The starting design was a 117-residue nanobody directed at the DNA repair protein RecO from Gammaproteobacteria. Every structure and binding outcome here was predicted by computer, and none was measured.

Target sequence: MMRNEVLHGYMIHHRKYREKSHIVHLFTQEYGRVDGILRQTPPPQYQPIRLQATGKSELKNFTKLEILNQPVFFFGDAFFAGFYLNEIVLRLCPLEEAMPQTFEQYQLTLLQLQQLSSHENPDFHEKIAA

Starting nanobody: EVQLVESGGGLVQPGGSLRLSCAASGGTFSSSAMGWFRQAPGKEREFVAAIFLRSGSTAYADSVKGRFTISADNSKNTAYLQMNSLKPEDTAVYYCAKGPSLLFDDWGQGTLVTVSS

Computed backbone of the complex, before any changes:
């Protein structure tokens, strides 16, 4: 299904897989949720990335990971709000289904969380419920 | 390949206005986002504003909300940044960027904006 397909997005969850690999769960602009194997240290959450994906199964091979040169969205206490957002995406967004409006809202929400992070323990449930 | 050319920078007094332009060539314009970032001397590059070209949705850094307006003209493959009520803190090199959503692949060379008496 995918052959050296270029993807842009975010890593929302990862876990170790064998000795030198990780299973990573992505939220991407092109294909929505995409899961795969990465044979290097996973990128930080919320860091914009680009990579290539290859494979027919629901678990792709990821190569050519690049971290995009732009500001990261999160520091400190806002990090927990981002985990909640990523759990929602992981559990509710279907695999390999492009969701351009949802992806846009995800990015806008990350930016809003960054802007709120300096002095608050906010009730972010209201921000995420949309 | 996408090429981005910024223009409109210059020297302006505090309280003044400038309009930056970023002309894009190559690539798909309507499926992208365009944005502006800036970098002051000795500081890291920071987000200023962005626009999703298909939806028209916009986002701004808190430091510029109410003063800066991003817009786009899809027929000209060009994004604009209208900067009003400029402050000395706005002095920086302003970079245009373009990519799929707010995941910016391509960057311009930058245009200098100086806000000074």
């Amino acid at each position: 299904m995918m052959r050296n397909e270029v993807l842009h997005g975010y890593m929302i969850h990862h876990r170790k897989y064998r000795e030198k690999s990780h299973i990573v769960h992505l939220f991407t602009q092109e294909y929505g949720r995409v899961d795969g194997i990465l044979r290097q240290t996973p990128p930080p959450q919320y860091q914009p990335i680009r990579l290539q994906a290859t494979g027919k199964s629901e678990l792709k091979n990821f190569t050519k990971l690049e971290i995009l040169n732009q500001p990261v969205f999160f520091f400190g206490d806002a990090f927990f709000a981002g985990f909640y957002l990523n759990e929602i995406v992981l559990r509710l967004c279907p695999l390999e289904e492009a969701m351009p409006q949802t992806f846009e809202q995800y990015q806008l929400t990350l930016l809003q969380l960054q802007q709120l992070s300096s002095h608050e323990n906010p009730d972010f449930h209201e921000k995420i419920a949309a | 390949e996408v090429q981005l050319v910024e223009s409109g920078g210059g020297l302006v007094q505090p309280g003044g206005s400038l309009r930056l332009s970023c002309a894009a060539s190559g690539g798909t314009f309507s499926s992208s986002a365009m944005g502006w970032f800036r970098q002051a001397p000795g500081k890291e590059r920071e987000f200023v504003a962005a626009i999703f070209l298909r939806s028209g949705s916009t986002a701004y850094a808190d430091s510029v909300k109410g003063r800066f307006t991003i817009s786009a003209d899809n027929s000209k493959n060009t994004a604009y940044l209208q900067m009003n009520s400029l402050k000395p803190e706005d002095t920086a090199v302003y970079y245009c960027a373009k990519g799929p959503s707010l995941l910016f692949d391509d960057w311009g060379q930058g245009t200098l904006v100086t806000v000074s008496s």

Residues are numbered sequentially along each chain, without an antibody numbering scheme. The binder's CDR3 sat at the centre of the interface, with Leu103 nestled among target His8, Gly9, Tyr10, Pro48 and Phe103, and Asp105 paired with target Arg50. In CDR2, Phe52, Ser55 and Ser57 gathered around Glu104 on a target helix. The framework also took part: Phe37 and Trp107 met the target loop at Gln70, while Phe47, Tyr60 and Asp62 reached target Leu111 and Gln115.

Each mutant was built on the best design so far, called the reference, and compared with it. Substituted residues always belong to the binder.

## Mutant 1: Phe52→Tyr + Ser101→Tyr

Phe52 in CDR2 lay against target Glu104 and Leu108, while Ser101 in CDR3 hydrogen-bonded to target Gln29 and touched target Phe103. Following these substitutions, the binder was predicted to bind far more weakly. No reliable pose emerged. A tyrosine ring may have been too large for the serine's space, though the pair could not be separated.

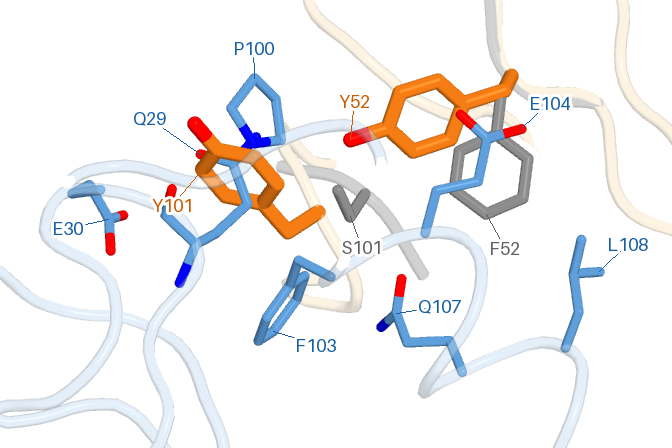
Ser101→Tyr + Phe52→Tyr laid onto the reference pose near target Gln29, Phe103, Glu104 and Leu108, with old side chains gray, new ones orange and target residues blue. The close-ups each come from a single predicted structure, whose polar contacts are dashed; the text goes by what most predictions agree on, which may be fewer bonds.

## Mutant 2: Phe52→Tyr + Leu103→Met

The same CDR2 substitution was paired with one at Leu103, which filled the pocket around target Gly9 and Pro48. The read from the model was a probable gain in affinity, and this became the reference. Tyr52 kept its packing and added a hydrogen bond to target Gln107. The flexible methionine held most of the pocket, exchanging target Tyr10 for Gln29, while Ser101 lost its hydrogen bond. Either substitution may have helped, and the tolerance of Tyr52 pointed to Tyr101 as the trouble in mutant 1.

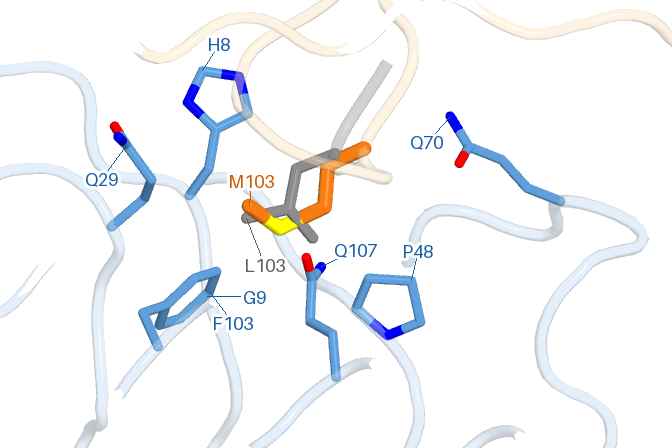
Leu103→Met among target His8, Gly9, Gln29, Pro48 and Phe103.

## Mutant 3: Tyr52→Arg + Leu102→His

Tyr52 contacted target Glu104, Gln107 and Leu108. Leu102 in CDR3 rested on target Phe73 and Gln107, with a backbone hydrogen bond to the latter. Predicted affinity decreased sharply relative to the reference. The complex could not be placed with confidence, perhaps because two packing residues had become much more polar at once.

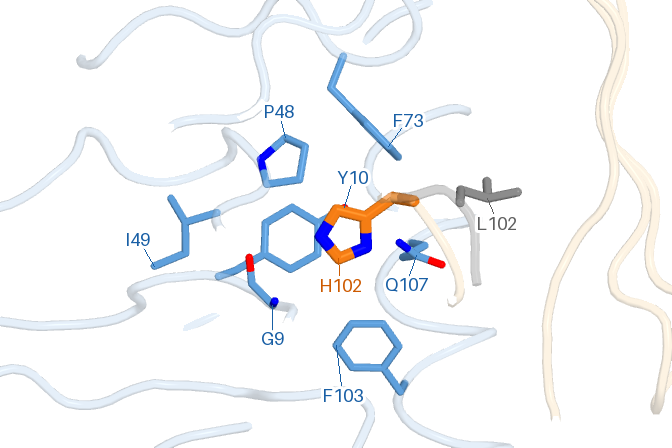
Leu102→His laid onto the reference pose near target Tyr10, Pro48, Phe73 and Gln107.

## Mutant 4: Ser101→Asn + Phe104→Leu

In CDR3, Ser101 touched target Phe103, and the backbone of Phe104 hydrogen-bonded to target Gln70. With these substitutions, modelled binding was much weaker. There was no dependable pose to inspect. Asparagine may have crowded position 101, or the loop may have needed an aromatic ring at 104 to hold its shape.

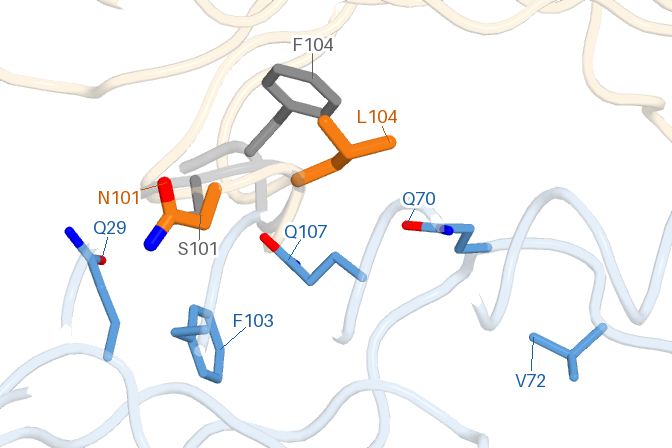
Ser101→Asn + Phe104→Leu beside target Gln29, Gln70, Phe103 and Gln107.

## Mutant 5: Met103→Ser + Asp105→Tyr

Met103 occupied the pocket, and Asp105 formed a hydrogen bond to target His8 and a salt bridge to target Arg50. The computed verdict was a probable large loss in affinity. The model settled on no clear arrangement. Serine would have left the pocket mostly empty, and tyrosine put a bulky ring in place of a charge pair.

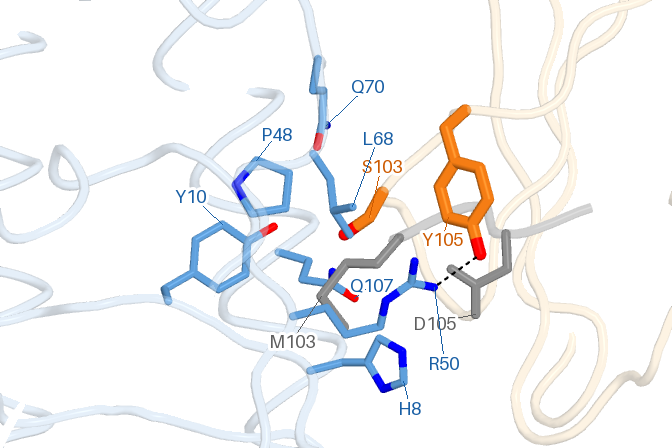
Met103→Ser + Asp105→Tyr near target His8, Tyr10, Pro48 and Arg50.

## Mutant 6: Ser57→Gly + Phe104→Tyr

Ser57 in CDR2 by now only grazed target Glu104 and Leu108, and Phe104 met target Gln70 through its backbone. Predicted affinity was roughly maintained, so the reference stayed. Gly57 still brushed target Glu104, while Tyr104 lay against target Asn69 and made a backbone hydrogen bond to it. The binder's Arg45, Asp62 and Leu102 gained backbone hydrogen bonds, and its Phe37 left target Pro71. Contacts seemed to have been rearranged without net benefit.

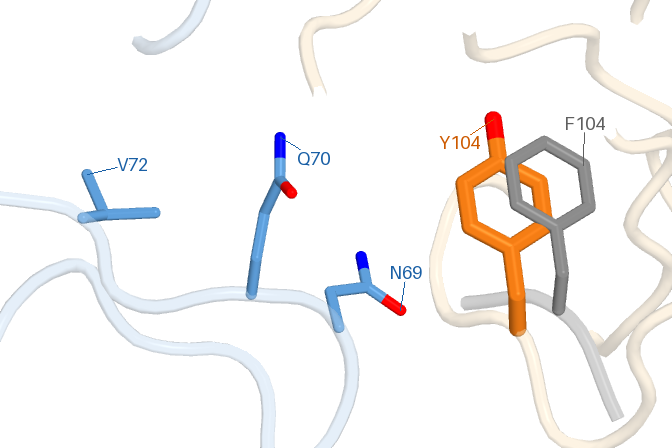
Phe104→Tyr beside target Asn69, Gln70 and Val72.

## Mutant 7: Ser31→Arg + Ser55→Leu

Ser31 in CDR1 lightly touched target Gln29, and Ser55 in CDR2 hydrogen-bonded to target Glu104. This mutant was expected to bind far more weakly. Its pose was uncertain. Leucine could not have kept the serine's side-chain bond to the carboxylate, and a long arginine may have been hard to fit at position 31.

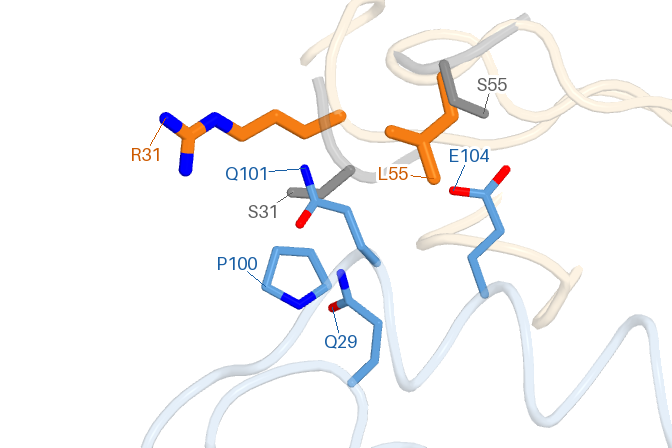
Ser31→Arg + Ser55→Leu laid onto the reference pose near target Gln29, Gln101 and Glu104.

## Mutant 8: Ser57→Gly + Asp105→Ser

Ser57 had little contact, whereas Asp105 engaged both His8 and Arg50 on the target strands. The prediction was probably no real difference in affinity, and the reference was kept. Gly57 had no lasting contact and Ser105 only skimmed target Arg50, but the binder's Ser31 and Ser101 gained hydrogen bonds to target Gln29. The salt bridge looked dispensable, possibly because these bonds compensated or because exposed charge pairs often contribute little.

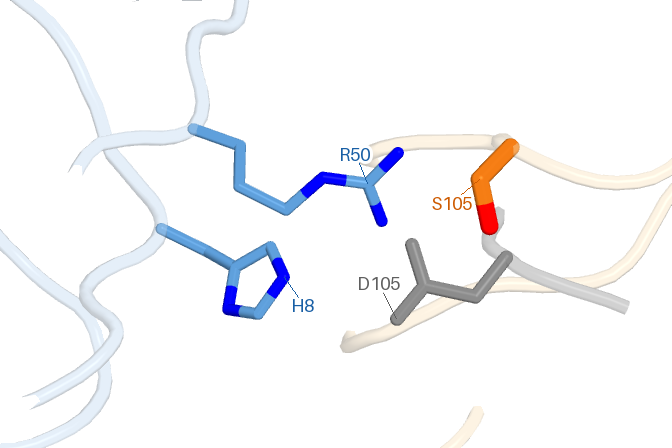
Asp105→Ser next to target His8 and Arg50.

## Mutant 9: Ser57→Arg + Asp105→Thr

The same two positions changed again: Ser57 at the edge of the target helix, and Asp105 opposite target His8 and Arg50. Computed affinity increased, and this mutant became the reference. Arg57 formed a salt bridge with target Glu104 and a hydrogen bond to target Gln105, while Thr105 settled against target Leu68. Arginine's reach and positive charge plausibly suited the acidic spot, although threonine's new packing may have shared in the gain.

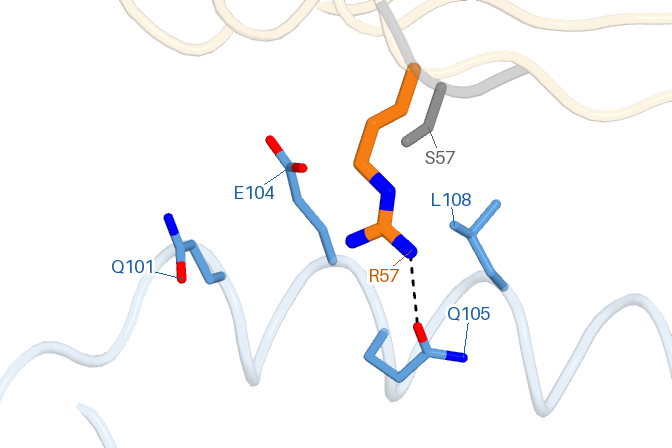
Ser57→Arg among target Gln101, Glu104, Gln105 and Leu108.

## Mutant 10: Pro100→Gln + Phe104→Gln

Pro100 in CDR3 leaned on target His8, and Phe104 had no persistent target contact in this reference. After the substitutions, the binder was predicted to bind much more weakly. No credible pose was found. So few direct contacts hardly explained the drop, but proline's rigidity or the aromatic ring may have supported the loop's shape.

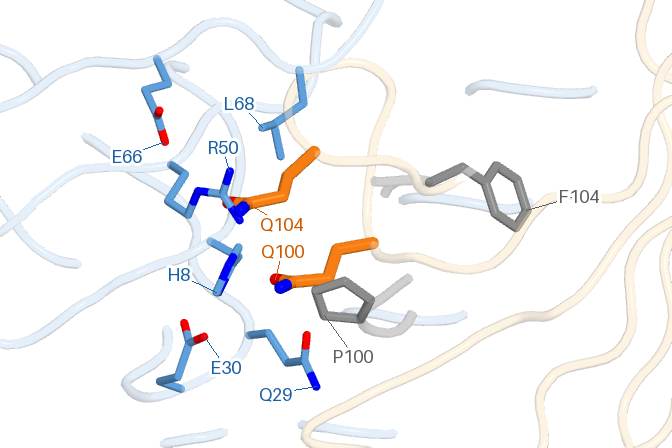
Pro100→Gln + Phe104→Gln laid onto the reference pose near target His8, Gln29, Arg50 and Leu68.

## Mutant 11: Pro100→Ser + Ser101→Asn

These CDR3 neighbours touched target His8 and target Phe103, respectively. The model's read was a probable steep loss in affinity. It could not position the binder reliably. As in mutants 4 and 10, crowding at 101 or extra flexibility at 100 could have been responsible.

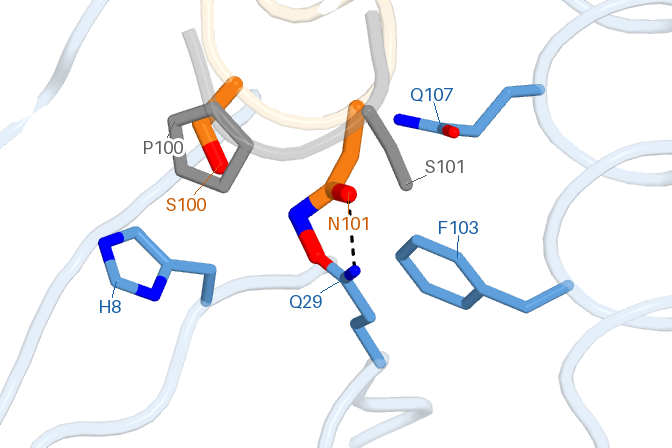
Ser101→Asn + Pro100→Ser near target His8, Gln29, Phe103 and Gln107.

## Mutant 12: Tyr52→Gly + Met103→Leu

Tyr52 lay across target Glu104 and Leu108 and hydrogen-bonded to target Gln107 and the Glu104 backbone. Met103 sat in the pocket. Modelled affinity fell far below that of the reference. The pose was unresolved. Leucine had fitted the pocket in the starting design, so stripping the ring from position 52 was the likelier cause.

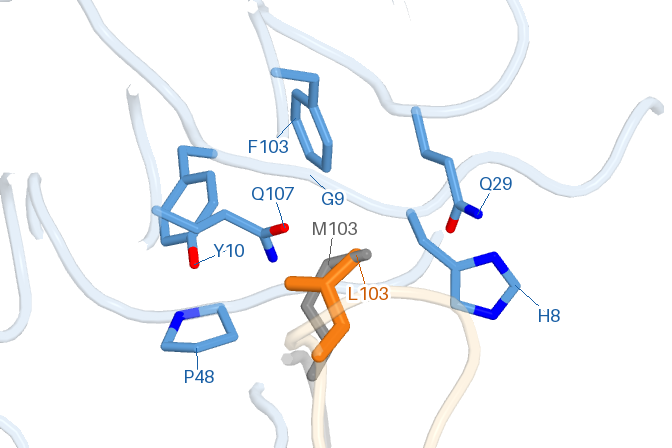
Met103→Leu among target His8, Gly9, Tyr10, Pro48 and Phe103.

## Mutant 13: Pro100→Gly + Leu102→Ser

Pro100 rested on target His8, and Leu102 held target Gln107 through packing and a backbone hydrogen bond. Predicted binding was far weaker with this pair. The binder shifted: Gly100 lost touch with the target, and Ser102 moved to target Pro48 and Leu68. Met103 left target His8, Ser101 left target Phe103, and Tyr52 lost its bond to the target backbone. A few new contacts formed, but a looser CDR3 with less hydrophobic bulk apparently could not keep its seat.

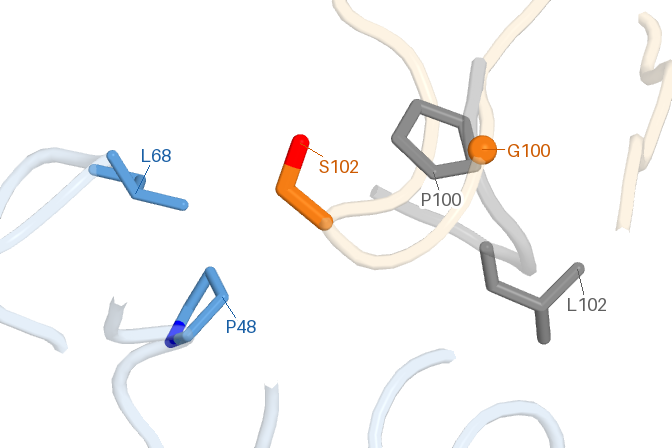
Leu102→Ser + Pro100→Gly near target Pro48 and Leu68, with the earlier binder laid onto the mutant's pose.

## Mutant 14: Arg54→Ser + Phe104→Tyr

Neither Arg54 in CDR2 nor Phe104 in CDR3 kept a consistent contact with the target. The computed result was a probable gain in affinity, making this the reference. Tyr104 packed against target Gln70 and formed a backbone hydrogen bond to it, while Ser54 just brushed target Glu104. The framework's Trp107 and Glu44 gained contacts with target Gln70 and Phe73, respectively. A snugger fit along that loop may explain the gain, but Tyr104 had brought no net benefit in mutant 6, so Ser54 or the changed background may have mattered.

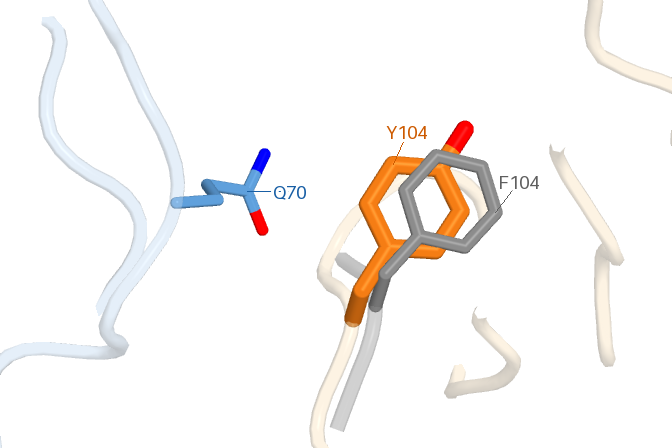
Phe104→Tyr beside target Gln70.

## Mutant 15: Ser101→Lys + Met103→Ile

Ser101 once more hydrogen-bonded to target Gln29 while touching target Phe103, and Met103 filled the pocket. Expected affinity decreased greatly against the reference. No trustworthy pose resulted. Lysine was another larger residue at 101, and isoleucine, which branches close to the backbone, may have fitted the pocket poorly.

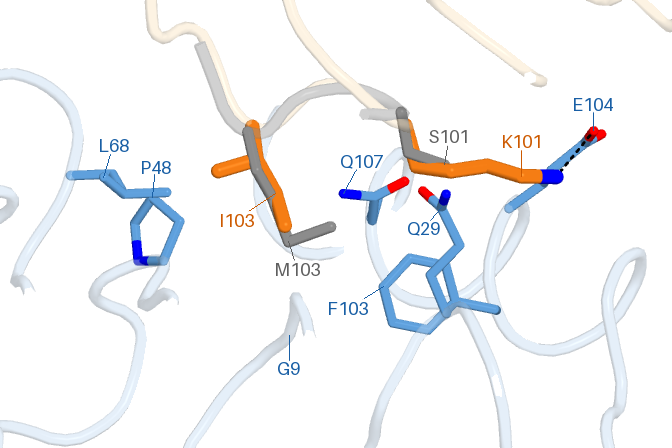
Met103→Ile + Ser101→Lys near target Gly9, Gln29, Pro48 and Phe103.

## Mutant 16: Leu102→Lys + Met103→Trp

Leu102 lay on target Gln107, with backbone hydrogen bonds to it and to target Gln70, next to Met103 in the pocket. This binder was predicted to bind much more weakly. Its placement remained unclear. Tryptophan may have overfilled the pocket, and lysine would have brought a charge into the middle of the interface.

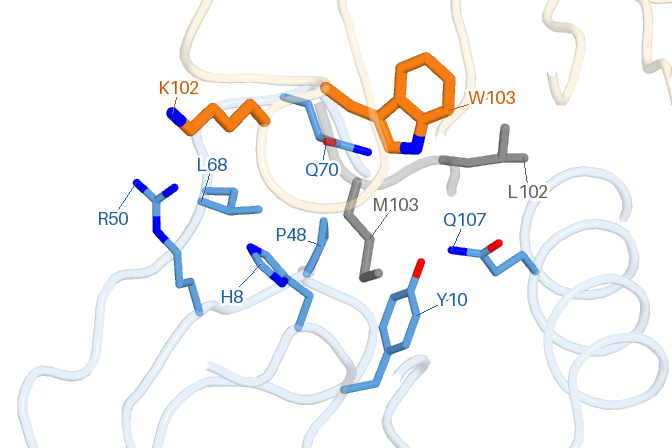
Met103→Trp + Leu102→Lys laid onto the reference pose near target His8, Tyr10, Pro48 and Gln107.

## Mutant 17: Ala59→Tyr + Leu102→Val

Ala59 in CDR2 made glancing contact with target Leu108 and Leu111, and Leu102 engaged target Gln70 and Gln107. The prediction was a probable large loss in affinity. The model gave no firm pose. Tyrosine may have collided with the helix, or the shorter, branched valine may have disturbed the CDR3 backbone bonds.

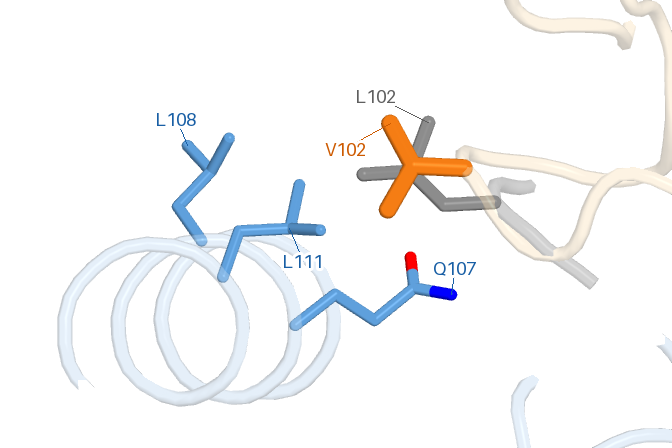
Leu102→Val near target Gln107, Leu108 and Leu111.

## Mutant 18: Arg57→Ser + Ser101→Ile

Arg57 bonded to target Glu104 and Gln105, while Ser101 met target Gln29 and Phe103. Computed affinity dropped far below the reference's. No convincing pose remained. Reverting position 57 removed the side chain that made the salt bridge, but earlier references had docked with serine there, so the bulkier Ile101 was the stronger suspect.

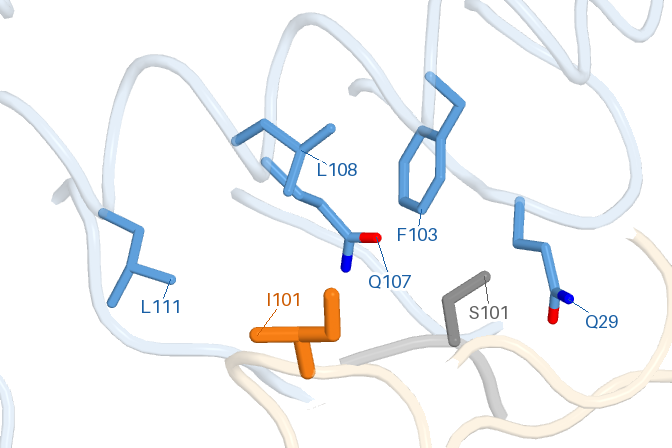
Ser101→Ile laid onto the reference pose near target Gln29, Phe103 and Gln107.

## The resulting design

Mutant 14 was the best design overall, carrying Phe52→Tyr + Arg54→Ser + Ser57→Arg + Leu103→Met + Phe104→Tyr + Asp105→Thr. It was predicted to bind far better than the starting nanobody, with a confidently modelled interface.

Final nanobody: EVQLVESGGGLVQPGGSLRLSCAASGGTFSSSAMGWFRQAPGKEREFVAAIYLSSGRTAYADSVKGRFTISADNSKNTAYLQMNSLKPEDTAVYYCAKGPSLMYTDWGQGTLVTVSS

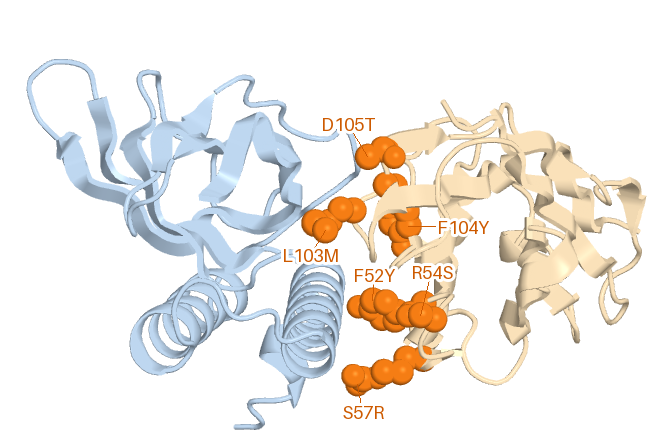
The final complex, with the target pale blue, the binder pale orange and side chains that differ from the start shown as orange spheres.

## What the target wants

Substitutions came in pairs, so preferences at single positions are inferences. The predictions favored a CDR3 core of rigid Pro100, small Ser101, hydrophobic Leu102 and a medium-sized nonpolar residue at 103, methionine or leucine, in the pocket lined by target His8, Gly9, Tyr10, Pro48 and Phe103. Every mutant that altered 100, 101 or 102 lost heavily in predicted binding, as did those with serine, isoleucine or tryptophan at 103.

Along the target helix, the predictions favored an aromatic residue at binder position 52, with tyrosine able to bond to target Gln107, and polar partners for target Glu104 in Ser55 and Arg57. Near the target loop from Leu68 to Phe73, they favored an aromatic residue at binder position 104 and a small one such as threonine at 105, with no need for the salt bridge to target Arg50.

The changes to avoid, on these predictions, were enlarging the binder's Ser101, loosening Pro100, replacing Leu102, emptying or overfilling the pocket, and removing the rings at 52 or 104. Bulky residues at binder positions 31, 55 and 59 were also suspect, though each was tried only once.